# Designing a minibinder for a Streptomyces repeat protein

The target is a tetratricopeptide repeat protein from Streptomyces echinatus, possibly just one domain of it.

Target sequence: MDHPYTLTIRASLARMQEDAAEAVEAYARMLAVQKRLLGADHPDTLTTLNNLAGVRAWAGDTAGATGAYAELVEHMVRVQGPDHPGTLATQGNLARSHREAGNLEHAISLYEQTLADCVRALGEDDPLTGAIRIDLAAVVAQREGRDEAS

Starting 92-residue binder: MLSKEEIKEILKKIAKEIVEKYEKNGYGYITASDIEKIIEEYADEDNEEFIDAKLDFLKEVFDQFGSIFNGAQLEFLKKGLLEAAEEFLKEQ

Modelled complex:
């Protein structure tokens, strides 16, 4: 239904995507400087890499987002461990980037691993556990819809 | 009916709580569920339609962008919430 408020929501979403796209170069430049001056594992460097991954994802740069999230996971596992909530959240976003790239089986595998880790480390009722569970169900449904259409 | 100024004040309070939740966690993310809970807490008899409209906006955000947000994405979301609220008032 094309209610006027629905059209306003679409315009806001498009602006958010545009804002993210405009921010990518600034975060990429900041990351390069921080890696050199502070090191790849410094908290400020990890924050910038996290922001860069997120703005790339919202801008539609799926490959760039996937690369940034994968790099971030490696650093987070080293710095704070594989069960830290920040590490698990980044794994969820990495799985989503694989989904957006059309790599549904890989996304499902990573979501399943991440969900199991979230349940064990955070509990069934944690908001992140819930987010991963919902995202896994969505990608499974997407795969099943694709298989049935073939 | 809420005025434009009243809506902006509600959104400023909501945005502040969302940022505070993000900062208190210290984990570098906030979830869609966290954001929805904060917005739902502001619902009352006088603003129910406005709050429901914000939750509808967030559902569209989550469908398009996902449900786990970092600080940069949160800044863009806050801007989008204010813009959608202003357009909502024009349609009322």
């Amino acid at each position: 239904m094309d209610h006027p408020y629905t059209l306003t929501i679409r315009a806001s979403l498009a602006r958010m995507q545009e804002d993210a796209a405009e921010a990518v170069e600034a975060y990429a430049r900041m990351l390069a400087v921080q890696k050199r001056l502070l090191g790849a594992d410094h908290p400020d460097t990890l924050t910038t890499l996290n922001n860069l991954a997120g703005v790339r994802a919202w801008a539609g740069d799926t490959a760039g987002a996937t690369g940034a999230y994968a790099e971030l996971v490696e650093h987070m596992v080293r710095v704070q461990g594989p069960d830290h909530p920040g590490t698990l959240a980044t794994q969820g976003n990495l799985a989503r980037s694989h989904r957006e790239a059309g790599n549904l089986e890989h996304a499902i595998s990573l979501y399943e691993q991440t969900l199991a880790d979230c349940v064990r480390a955070l509990g069934e009722d944690d908001p992140l556990t819930g987010a991963i569970r919902i995202d896994l169900a969505a990608v499974v449904a997407q795969r099943e819809g694709r298989d049935e259409a073939s | 009916m809420l005025s434009k100024e009243e809506i902006k004040e509600i959104l400023k309070k909501i945005a502040k709580e969302i940022v505070e939740k993000y900062e208190k966690n210290g984990y570098g993310y906030i979830t869609a569920s966290d954001i929805e809970k904060i917005i739902e807490e502001y619902a009352d008899e006088d603003n129910e339609e406005f709050i429901d409209a914000k939750l509808d906006f967030l559902k569209e955000v989550f469908d398009q962008f996902g449900s786990i947000f970092n600080g940069a994405q949160l800044e863009f979301l806050k801007k989008g919430l204010l813009e959608a609220a202003e357009e909502f008032l024009k349609e009322q």

The site spans several target helices, mixing nonpolar residues such as Ile9, Leu13, Trp58 and Leu128 with polar ones such as Ser12, Asn50, Arg96 and Asp135. Every structure and binding outcome here is a prediction, with no experiment behind it. Each design mutates the best binder so far, called the incumbent, and is compared with it.

## Design 1

Q: Is it correct that mutating tyrosine 27 to threonine, glutamate 60 to threonine, asparagine 70 to tyrosine and phenylalanine 76 to tryptophan improves predicted binding?

A: No, this design underperforms badly. The binder's Thr27 abandons target His84 and Pro85, and its Thr60 leaves target Ile9. Its Tyr70 trades a hydrogen bond to the target's Asn50 backbone for one to Thr90. Binder Trp76 adds target Ala23, apparently too little compensation.

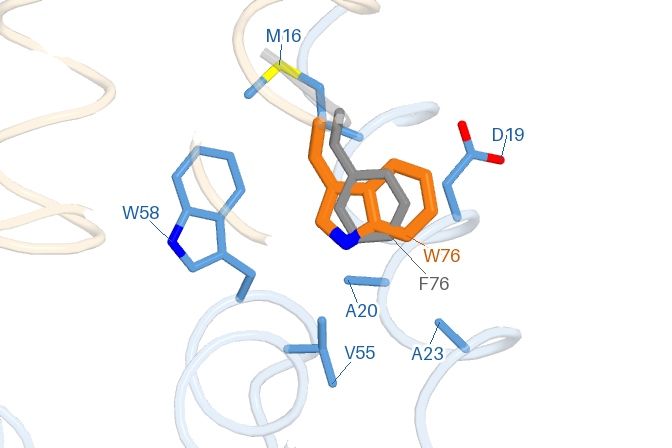
Phenylalanine 76 to tryptophan near target Val55 and Trp58, with the old side chain gray, the new orange and target residues blue. In every panel, a dashed line is a polar contact in that particular model; the discussion ignores those that don't recur across predictions.

## Design 2

Q: Assume we mutate tyrosine 27 to isoleucine, glycine 28 to leucine, glutamine 64 to serine and isoleucine 68 to valine. Is binding predicted to drop?

A: Yes, sharply. The binder's loop loses its packing on target His84 and Pro85 and its backbone hydrogen bond to target Asn50. The shorter binder Ser64 misses target Leu13, while binder Val68 exchanges target Asn93 for Ala89.

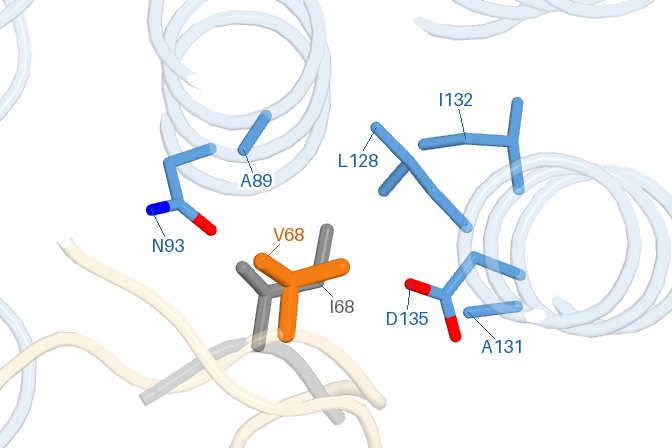
Isoleucine 68 to valine near target Ala89, Asn93 and Leu128.

## Design 3

Q: Do valine 61 to alanine and glutamine 73 to tyrosine leave predicted binding intact?

A: No, they severely impair it. In the binder's third helix, Ala61 gives up valine's packing on target Leu13 and Met16. In its fourth, Tyr73 still meets target Trp58 but loses the hydrogen bond to the target's Gly54 backbone. Either loss could matter.

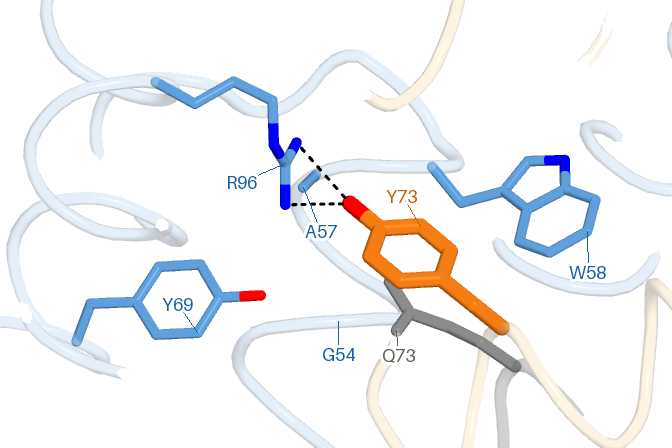
Glutamine 73 to tyrosine near target Gly54 and Trp58.

## Design 4

Q: Would phenylalanine 65 to leucine and serine 67 to phenylalanine make predicted binding worse or better?

A: Much worse, and no reliable bound arrangement emerges. The incumbent's Phe65 rests against target Met16, Gln17 and Trp58, a surface leucine may cover less well. Its Ser67 hydrogen-bonds to target Asp135, which a phenyl ring cannot do.

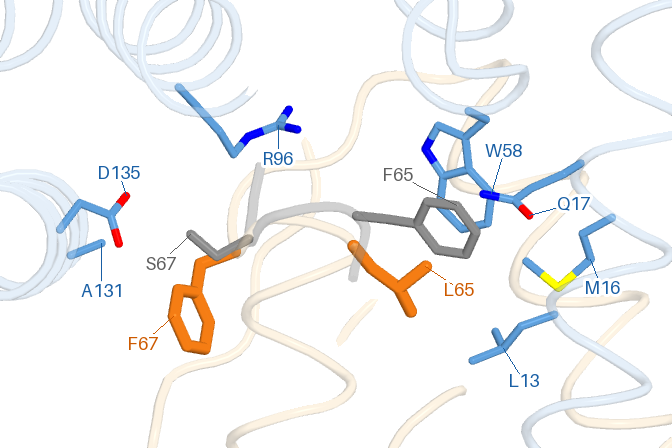
Phenylalanine 65 to leucine and serine 67 to phenylalanine near target Trp58 and Asp135.

## Design 5

Q: Is modelled binding worse or better with threonine 31 to isoleucine, glutamate 60 to asparagine, asparagine 70 to glycine and glutamate 83 to lysine?

A: Far worse, with the binder's placement uncertain. Lysine would put a positive charge where binder Glu83 pairs with target Arg15, and glycine removes the side chain that meets target Asn50. Packing on target Pro127 and Ile9 may also suffer.

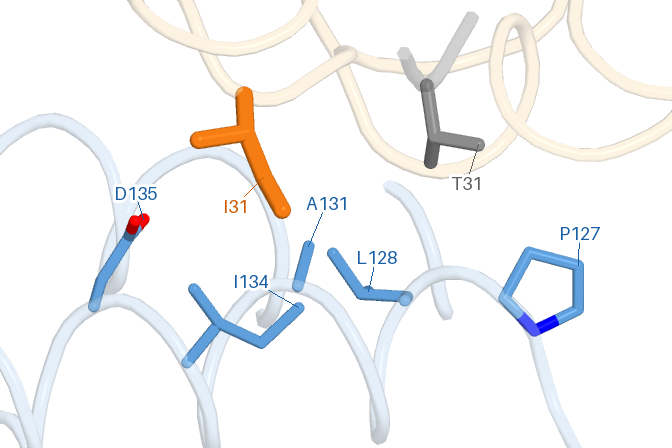
Threonine 31 to isoleucine, overlaid on the earlier pose near target Pro127.

## Design 6

Q: Do glycine 71 to glutamate and glutamine 73 to glutamate favour or disfavour predicted binding?

A: Neither, so the starting binder remains the incumbent. Binder Glu71 hydrogen-bonds to target Asn51, and binder Glu73 gains a hydrogen bond to target Trp58 and a salt bridge with Arg96. Lost contacts, including those to the target's Gly54 backbone and Ser12, may cancel these gains.

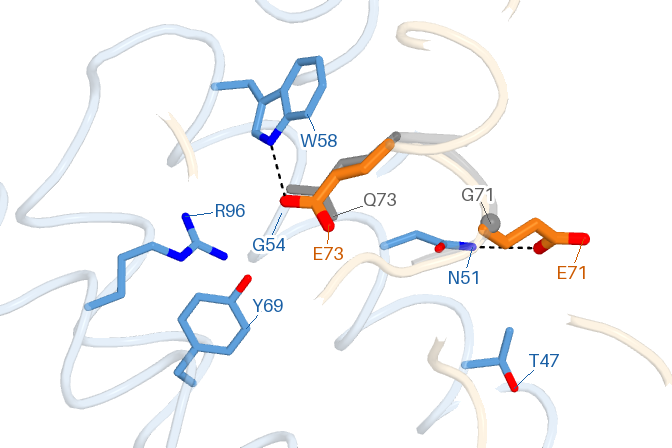
Glycine 71 and glutamine 73 to glutamate near target Asn51, Trp58 and Arg96.

## Design 7

Q: Is it correct that phenylalanine 57 to tyrosine, with glutamate 91 to glutamine, beats the incumbent in predicted binding?

A: Correct, and this design becomes the incumbent. Binder Tyr57 keeps the ring's packing on target Ile9 and Ser12, reaches Met16 and hydrogen-bonds to Ser12. A hydroxyl plausibly suits this partly polar patch. Binder Gln91 only brushes the target's first helix, though its contribution cannot be separated.

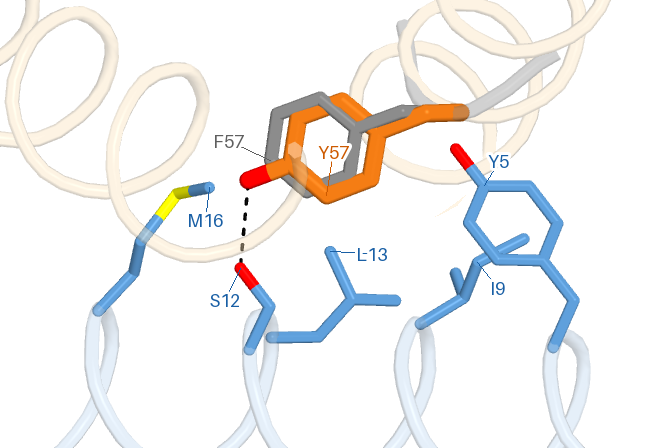
Phenylalanine 57 to tyrosine near target Ile9, Ser12 and Met16.

## Design 8

Q: Suppose we introduce glutamate 60 to tyrosine, serine 67 to tyrosine, asparagine 70 to alanine and leucine 77 to methionine. Is binding predicted to drop?

A: Yes, steeply, leaving no dependable complex. Tyrosine may crowd the spot where binder Ser67 meets target Asp135, and alanine lacks the amide that binder Asn70 offers target Asn50. The other mutations alter packing near target Ile9 and Met16.

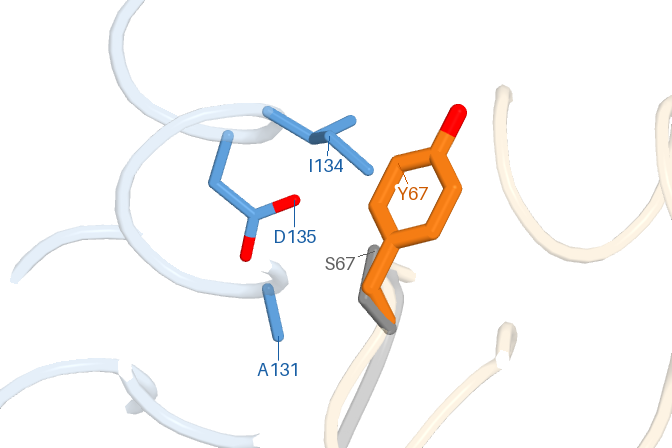
Serine 67 to tyrosine near target Ala131 and Asp135.

## Design 9

Q: Do threonine 31 to valine, aspartate 34 to glutamate, lysine 54 to leucine and glutamine 91 to glutamate preserve predicted binding?

A: No, they greatly weaken it, and the docking is uncertain. The incumbent's Thr31 and Asp34 both rest on target Pro127, its Lys54 hydrogen-bonds to target Tyr5, and its Gln91 makes only glancing contact. These contacts do not single out a cause.

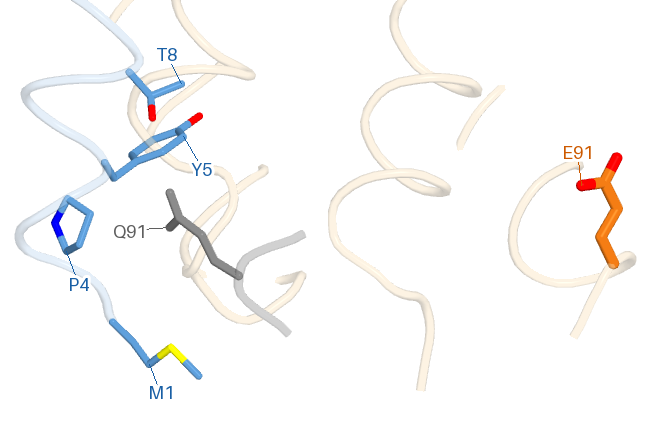
Glutamine 91 to glutamate, overlaid on the earlier pose near target Pro4, Tyr5 and Thr8.

## Design 10

Q: Would tyrosine 57 to phenylalanine and isoleucine 68 to methionine make this a worse or better predicted binder?

A: Worse. Binder Phe57 loses the hydrogen bond to target Ser12 and the contact with Met16, supporting a role for the hydroxyl. However, binder Met68 also shifts from target Asn93 and Ala131 toward Ala89, Gly92 and Ile132, and may share the blame.

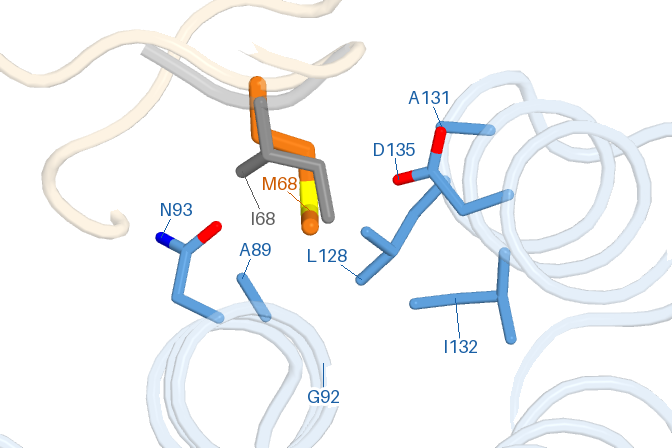
Isoleucine 68 to methionine near target Gly92, Leu128 and Ile132.

## Design 11

Q: Is expected binding worse or better with threonine 31 to valine, aspartate 34 to glutamate, glutamine 64 to lysine and phenylalanine 65 to tyrosine?

A: Much worse, without a trustworthy bound structure. The incumbent's Gln64 and Phe65 cover target Leu13, Met16 and Trp58. The mutations at binder positions 31 and 34 recur from design 9, casting suspicion on that pair beside target Pro127.

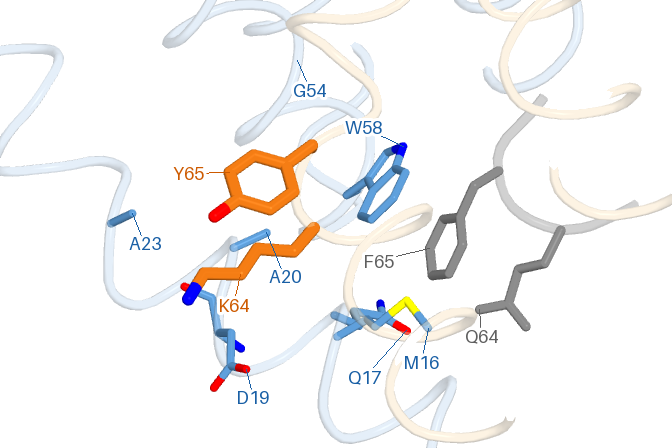
Glutamine 64 to lysine and phenylalanine 65 to tyrosine, overlaid on the earlier pose near target Met16 and Trp58.

## Design 12

Q: Do tyrosine 27 to arginine, glutamate 49 to tyrosine, alanine 53 to proline and isoleucine 68 to methionine favour or disfavour modelled binding?

A: They strongly disfavour it. Binder Arg27 gains a salt bridge with target Asp126 but leaves His84. Binder Pro53 loses alanine's contacts with target Tyr5 and may distort its own helix. Binder Met68 again leaves target Asn93 and Ala131, while binder Tyr49 makes no lasting contact.

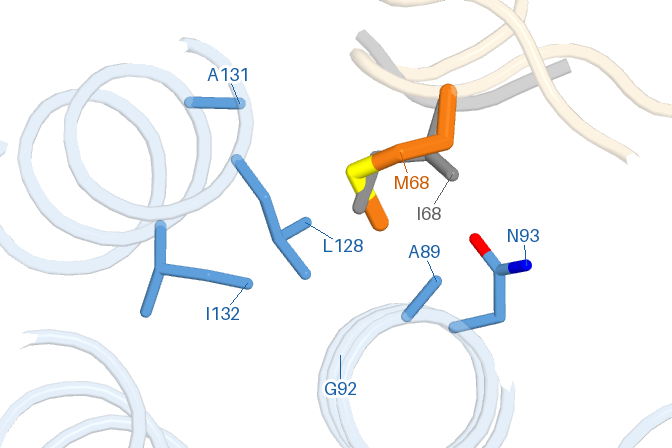
Isoleucine 68 to methionine near target Ala89, Gly92 and Leu128.

## Design 13

Q: Is it correct that isoleucine 10 to threonine, lysine 54 to leucine, glutamine 64 to lysine and phenylalanine 65 to tyrosine improve predicted binding?

A: Correct, and all four carry into the new incumbent. Binder Lys64 retains glutamine's contacts with target Leu13 and Arg96. Binder Tyr65 stays on target Met16 and Trp58, leaves Leu13 and adds a backbone hydrogen bond to Arg96. Binder Thr10 and Leu54 make no stable target contact, and no single mutation earns the credit.

Three of these mutations appeared in design 9 or 11, which further implicates the pair at binder positions 31 and 34.

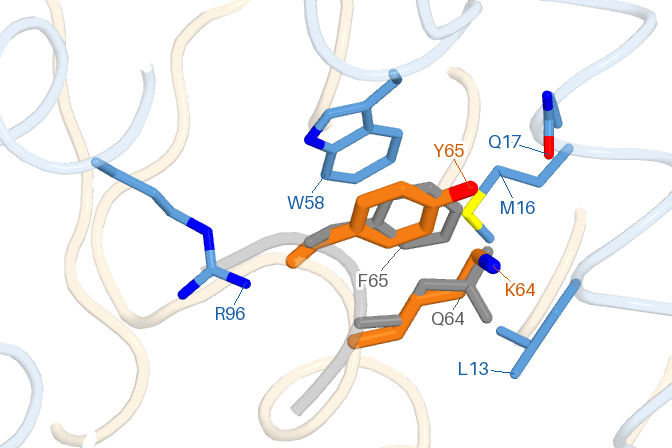
Glutamine 64 to lysine and phenylalanine 65 to tyrosine near target Leu13, Trp58 and Arg96.

## Design 14

Q: Assume tyrosine 29 to phenylalanine, aspartate 63 to glutamate, lysine 64 to methionine and tyrosine 65 to aspartate. Is binding predicted to drop?

A: Yes, heavily. Binder Asp65 loses target Met16 and brings a negative charge near target Glu100, a likely repulsion. Binder Glu63 and Met64 both lose touch with target Arg96, whereas binder Phe29 keeps tyrosine's packing.

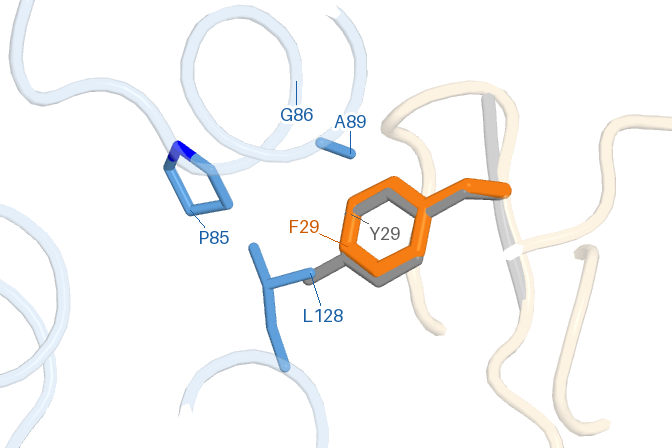
Tyrosine 29 to phenylalanine near target Pro85, Ala89 and Leu128.

## Design 15

Q: Do tyrosine 29 to tryptophan, threonine 31 to aspartate, valine 61 to alanine and lysine 64 to asparagine leave predicted binding intact?

A: No, they badly impair it. Binder Trp29 loses target Pro85 and Gly86, and binder Asp31 loses target Ala131. The shorter binder Ala61 and Asn64 both stop packing on target Leu13, probably leaving that hydrophobic spot poorly covered.

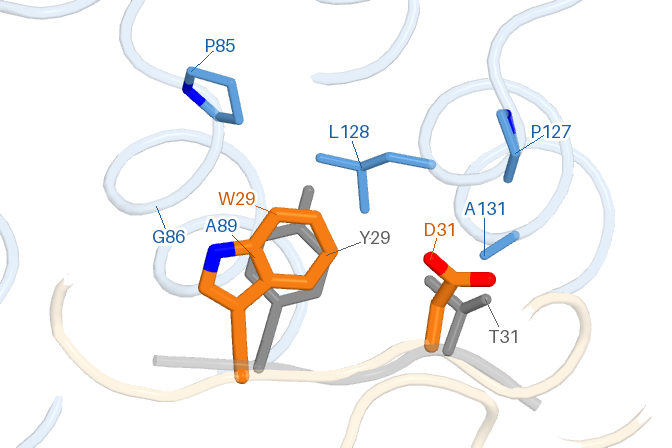
Tyrosine 29 to tryptophan and threonine 31 to aspartate near target Pro85, Pro127 and Leu128.

## What this target wants

Design 13, which inherits both mutations of design 7, is the best overall, with a confidently modelled interface and better predicted binding than the start.

Final sequence: MLSKEEIKETLKKIAKEIVEKYEKNGYGYITASDIEKIIEEYADEDNEEFIDALLDYLKEVFDKYGSIFNGAQLEFLKKGLLEAAEEFLKQQ

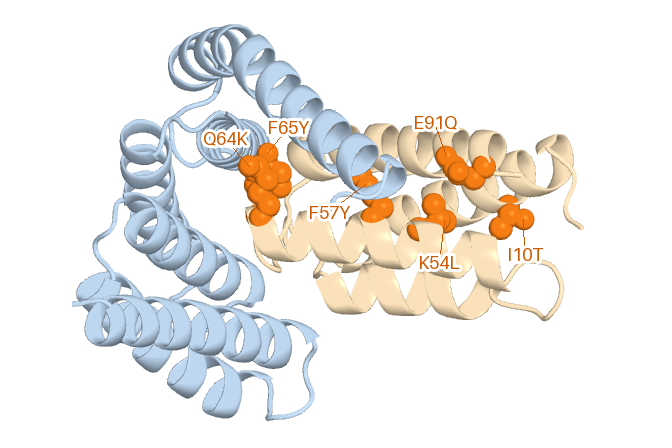
The final complex, with the target pale blue, the binder pale orange and side chains that differ from the start as orange spheres.

Because mutations arrive in groups, each preference is an inference. The predictions favour binder aromatics at 27 and 29 around target Pro85, at 57 with a hydroxyl for target Ser12, and at 65 and 76 against target Trp58. Binder Val61 and a long side chain at 64 cover target Leu13, while binder Thr31 and Ile68 fit around target Pro127 and Leu128.

They also favour keeping the polar pairings: binder Gly28 and Asn70 with target Asn50, binder Ser67 with target Asp135, and binder Glu83 with target Arg15. Binder position 73 accepts glutamine or, alongside binder Glu71, glutamate.

The predictions argue against shortening binder residues 61 and 64, adding bulk at 67, placing a negative charge at 65 or a positive one at 83, and changing 31 and 34 together.